# Design review: a minibinder for a Phaeodactylibacter TolC family protein

The target is a TolC family protein from Phaeodactylibacter sp.

Target sequence: MRIPNHTIRMPKFTTAPLQIKEWFILFLCITTTSALSQKLPPLAELYTSIDSFYAAEIHANLLEFQEDKKGEWLKYVPNVGLTYTVAGDPRPSVSFSTGVLYQAKRDKQRNAARRRSIGEKGALQAMRARGQVAKLYATYLLKLEALEFRRELLAIDEQLFLMEVDRYERGEISPGDFLKAKRGWLLKQQEVRDMEMELEVLRQEILVGCFRGGR

Starting minibinder: DSPEQRAARRQHRKIKAALRPPIRELRSNLRQVRRLGSNSEQKREFLAAVEQHLREPQEFYRSLP

All structures and binding effects described here were computed, and none was measured.

1. Predicted binding after A49V was stronger than that of the starting design. Ala49, in the binder's second helix, had rested against target Leu43 and Ala44, and valine also reached Tyr47. Binder Glu45 gained hydrogen bonds to the backbone of Leu43 and Ala44, while binder Pro57 lost touch with target Met127. A fuller fit against this nonpolar patch may have helped in this setting. Val49 was carried forward.

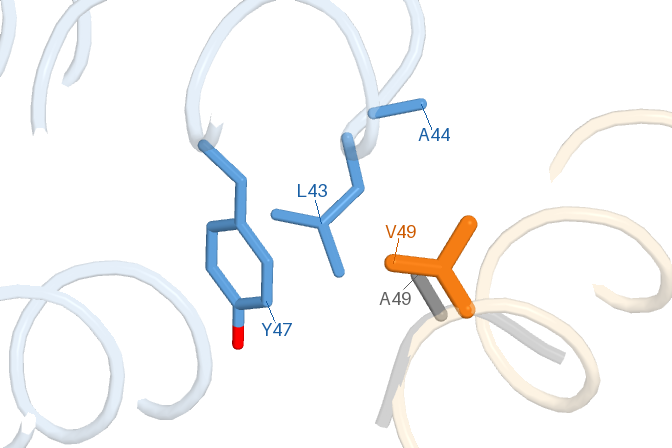
A49V beside target Leu43, Ala44 and Tyr47, with the old side chain in gray, the new one in orange and target residues in blue. Dashes in these pictures mark polar contacts in a single prediction; the description keeps to bonds found in a majority of the models.

2. With K14E in place, predicted binding rose, and the substitution was kept. Neither lysine nor glutamate at this first-helix position held a steady contact with the target, although binder Pro57 returned to target Met127. Direct contacts at position 14 did not explain the gain. The charge reversal may have stabilized an arginine- and lysine-rich helix or eased repulsion from the target's basic residues.

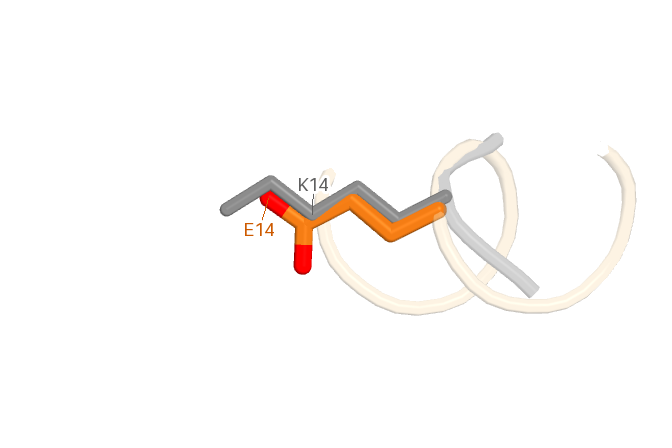
K14E, with no target residue near enough to be drawn.

3. Introducing E45R into the binder sharply decreased its predicted affinity, and it was rejected. Glu45, in the second helix, had lain against target Pro42 and hydrogen-bonded to the backbone of Leu43. The mutant could not be placed reliably on the target, so the cause remained uncertain. Arginine's bulky guanidinium group may have fitted poorly there.

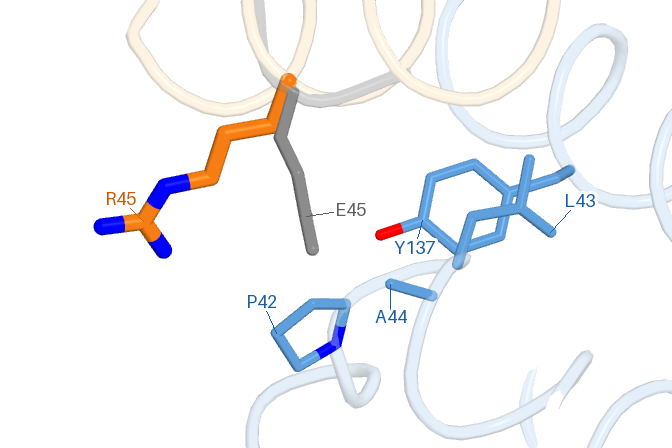
E45R beside target Pro42, Leu43, Ala44 and Tyr137.

4. The E4M mutant was predicted to bind about as strongly as the best design so far. Glu4, at the start of the first helix, had formed a salt bridge with target Arg106 and leaned against Arg110. Neutral methionine only grazed both. The salt bridge apparently contributed little, as is common when water competes for exposed charges. Glu4 stayed.

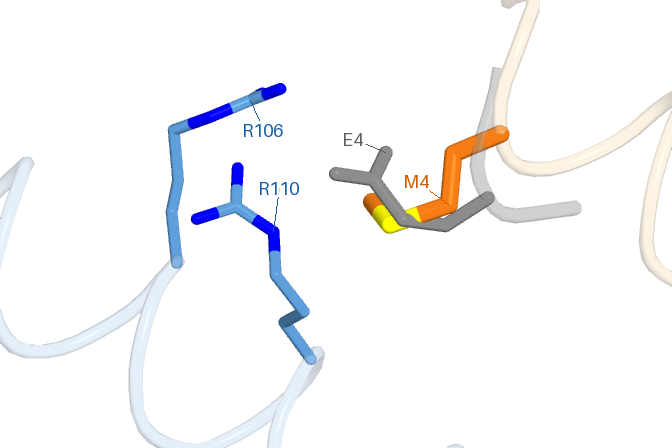
E4M beside target Arg106 and Arg110.

5. H12F came out behind the best design so far in predicted binding and was dropped. His12, in the first helix, had hydrogen-bonded to target Glu120, whereas phenylalanine, which has no polar side-chain atoms, made no lasting contact. Binder Phe60 also left Glu120. Binder His53 gained a hydrogen bond to target Tyr47 and contact with Arg130, but these apparently did not make up for the losses around the carboxylate.

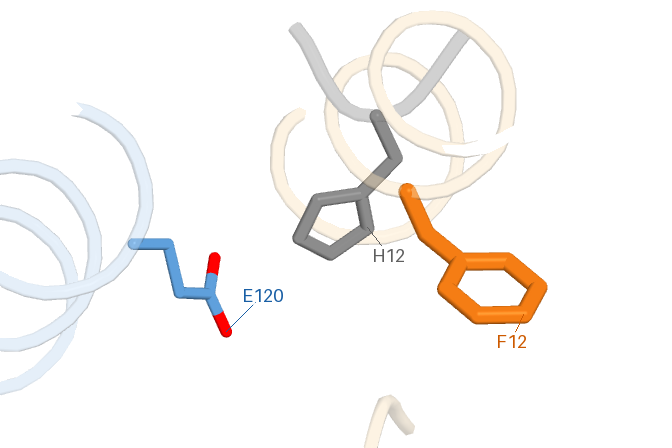
H12F beside target Glu120.

6. V49T had no appreciable effect on predicted affinity. Threonine has nearly the shape of valine, with a hydroxyl in place of a methyl, and it met the same target residues: Leu43, Ala44 and Tyr47. The patch seemed to tolerate some polarity in a small side chain. Val49 was retained.

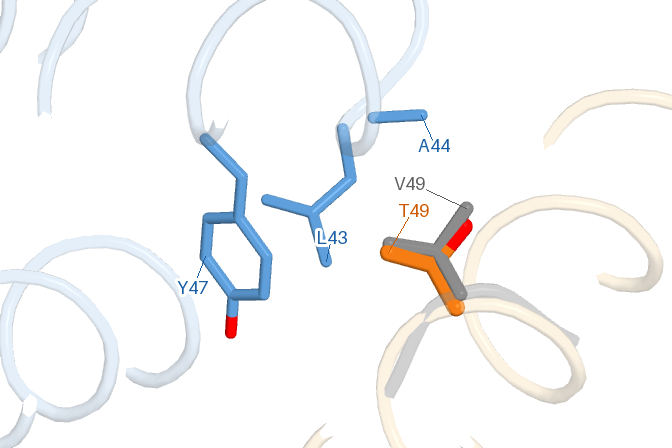
V49T beside target Leu43, Ala44 and Tyr47.

7. Modelled binding after K43F was much weaker, and the substitution was discarded. Binder Lys43, in the second helix, had only brushed target Leu141, and the mutant gave no trustworthy arrangement of the complex. So faint a contact did not account for so large a loss. A rigid aromatic ring may have disturbed the binder's own fold or crowded the edge of the interface.

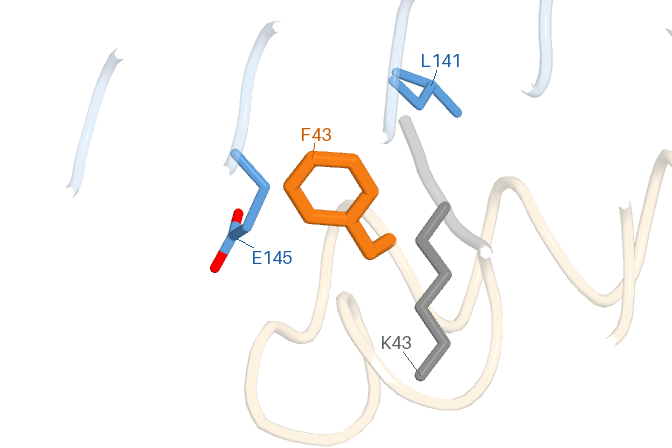
K43F beside target Leu141 and Glu145.

8. With A18V in place, predicted binding fell, so Ala18 stayed. Both residues touched target Leu124 from the first helix, but their neighbors changed. Binder Gln11 and His12 lost their hydrogen bonds to target Ser117 and Glu120. Binder Leu19 moved from target Leu124 to Met127, which binder Pro22 also reached. The branched valine probably nudged the helix out of its preferred position.

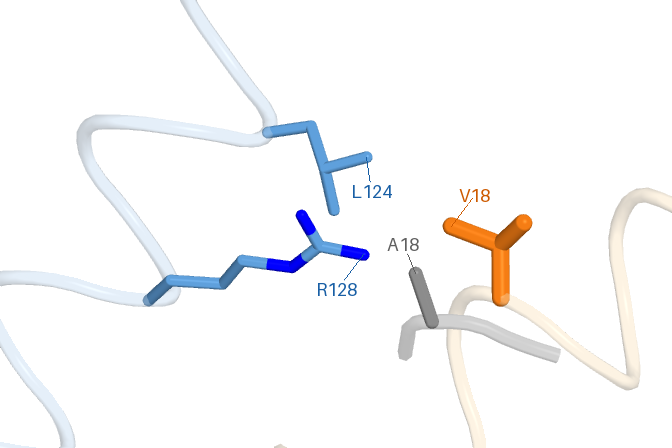
A18V beside target Leu124 and Arg128.

9. Introducing P22L increased the binder's predicted affinity, and this mutant became the best design so far. Pro22, within the first helix, had scarcely reached target Arg128, whereas leucine settled against both Met127 and Arg128. Binder Gln11 added a hydrogen bond to target Glu120, and binder Phe60 added contact with Leu124. Leucine likely helped by covering methionine and the aliphatic part of arginine. It also restored a backbone NH, which may have steadied the helix.

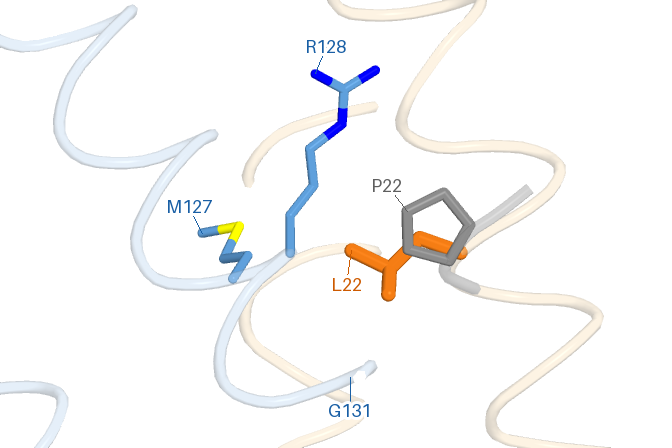
P22L beside target Met127, Arg128 and Gly131.

10. The E25L mutant was expected to bind about as well as the best design so far and was not adopted. Glu25, in the first helix, had lain along target Lys135 and formed a salt bridge with it. Leucine kept only the nonpolar contact. Binder Asn29 lost touch with Lys135, and binder His53 gained a hydrogen bond to target Tyr47. The charge pair appeared dispensable when a side chain still covered the lysine.

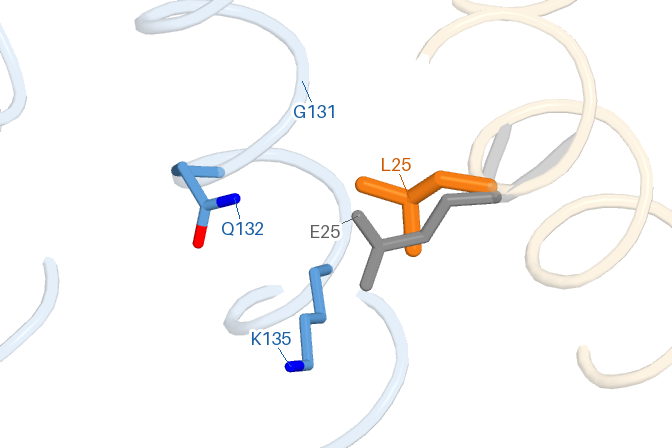
E25L beside target Gly131, Gln132 and Lys135.

11. N29L came out roughly level with the best design so far in predicted binding. Asn29, in the first helix, had touched target Lys135 and Ala138, and leucine extended to Ala134 as well. However, binder Glu25, Gln32 and Val33 lost their close fit against target Lys135, Leu142 and Leu141, respectively. The local gain seemed to be offset by these losses along the helix, and Asn29 remained.

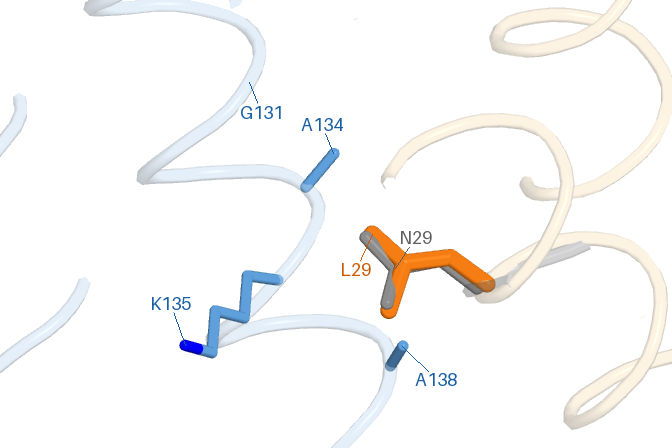
N29L beside target Gly131, Ala134, Lys135 and Ala138.

12. The predicted effect of F46R on affinity was strongly detrimental, and Phe46 was kept. From the second helix, its ring had filled a hydrophobic pocket formed by target Leu43, Ala134, Tyr137, Ala138 and Leu141. With arginine, no dependable binding geometry emerged. Trading that ring for a charge in nonpolar surroundings probably removed a main anchor of the interface.

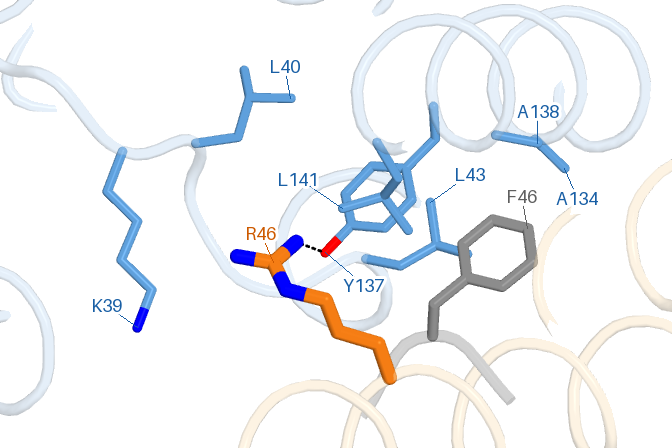
F46R beside target Leu43, Ala134, Tyr137, Ala138 and Leu141.

13. Predicted binding after V49A was about the same, and Val49 stayed. Alanine now touched target Leu43, Ala44 and Tyr47, just as valine did, although binder Glu45 lost its contact with Leu43 and its hydrogen bonds to the target backbone. This reversal of the first substitution, made with Glu14 and Leu22 present, suggested that valine's advantage was modest or depended on the rest of the binder.

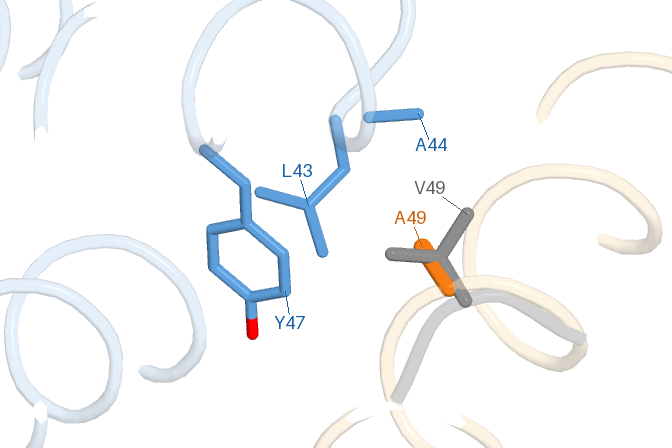
V49A beside target Leu43, Ala44 and Tyr47.

14. With E45K in place, predicted binding stayed about level, and Glu45 was retained. Glutamate had touched target Pro42 and Leu43 and hydrogen-bonded to the backbone of Leu43 and Ala44. Lysine made no persistent contact. Neither positive charge nor the loss of those bonds therefore seemed sufficient to explain E45R. That result may have reflected arginine's shape or the earlier design, which lacked Leu22.

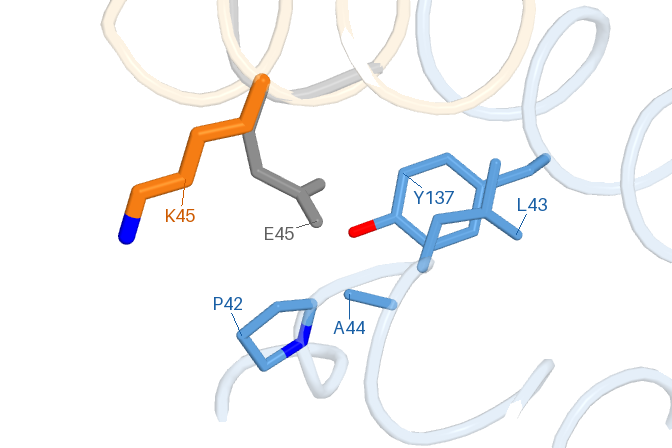
E45K beside target Pro42, Leu43, Ala44 and Tyr137.

15. Introducing Q42K left the binder's predicted affinity essentially unchanged. Binder Gln42, in the second helix, had rested against target Leu141, and lysine did likewise. The contact probably relied on the methylene groups that both side chains offer, with the polar tip mattering little. The substitution was not carried forward.

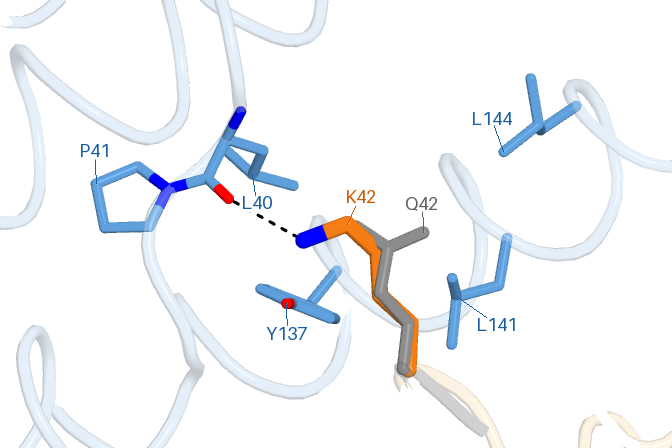
Q42K beside target Leu40, Pro41, Tyr137, Leu141 and Leu144.

16. The E4D mutant was computed to bind about as strongly as the best design so far. In this design, Glu4 formed salt bridges with both target Arg106 and Arg110, and the shorter aspartate paired only with Arg110. Together with E4M, this suggested that neither charge nor reach was critical at this end of the helix. Glu4 was kept.

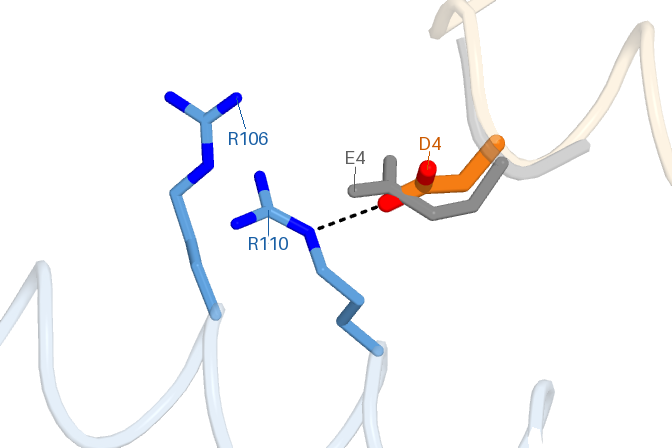
E4D beside target Arg106 and Arg110.

17. V49T, now tested alongside Leu22, came out about even with the best design so far in predicted binding. Threonine again preserved valine's contacts with target Leu43, Ala44 and Tyr47. Binder Glu4 lost its distant salt bridge to target Arg106 at no evident cost. The result reinforced the inference that several small side chains suited position 49, and valine stayed.

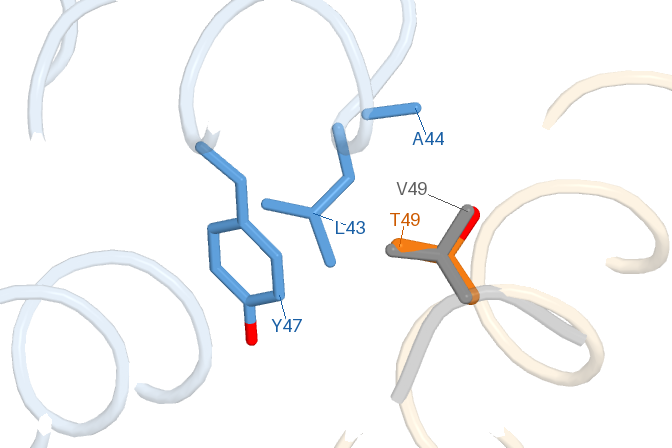
V49T beside target Leu43, Ala44 and Tyr47.

The best design overall carried K14E/P22L/A49V and was predicted to bind far better than the starting design, with a confidently modelled interface.

Final sequence: DSPEQRAARRQHREIKAALRPLIRELRSNLRQVRRLGSNSEQKREFLAVVEQHLREPQEFYRSLP

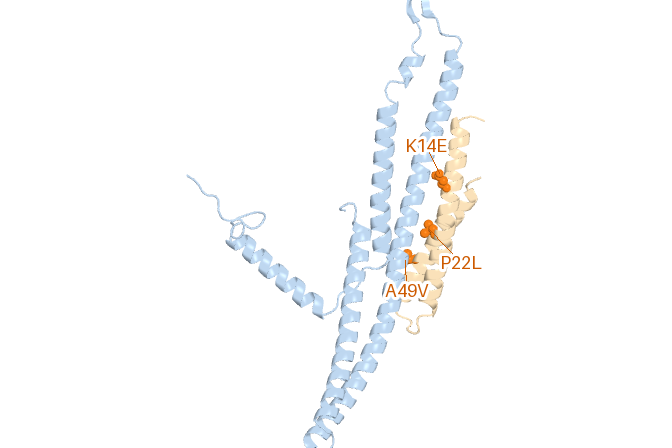
The whole final complex, with the target in pale blue, the binder in pale orange and the side chains that differ from the start as orange spheres.

For this target, the predictions favored a hydrophobic core with polar contacts at its edges. Binder position 46 was best served by a large nonpolar side chain, with phenylalanine filling the pocket between target Leu43, Tyr137 and Leu141. Leucine was preferred to proline at 22, over target Met127 and Arg128. Position 18 favored the small alanine against target Leu124, and position 12 favored a hydrogen-bonding residue facing target Glu120. Position 49 accepted valine, threonine or alanine, and glutamate was preferred to lysine at 14 despite making no steady contact.

Other modelled contacts were never tested by substitution. Binder Ile15, Leu19 and Phe60 gathered around target Leu124, binder Val33 and Leu36 covered target Leu141, and binder Gly37 and Ser38 hydrogen-bonded to target Glu145.

Binder positions 4, 25, 29 and 42 tolerated the changes tried without a predicted gain, and the salt bridges at 4 and 25 appeared optional. The predictions argued most strongly against arginine at binder positions 45 or 46 and phenylalanine at 43, and also against phenylalanine at 12 and valine at 18.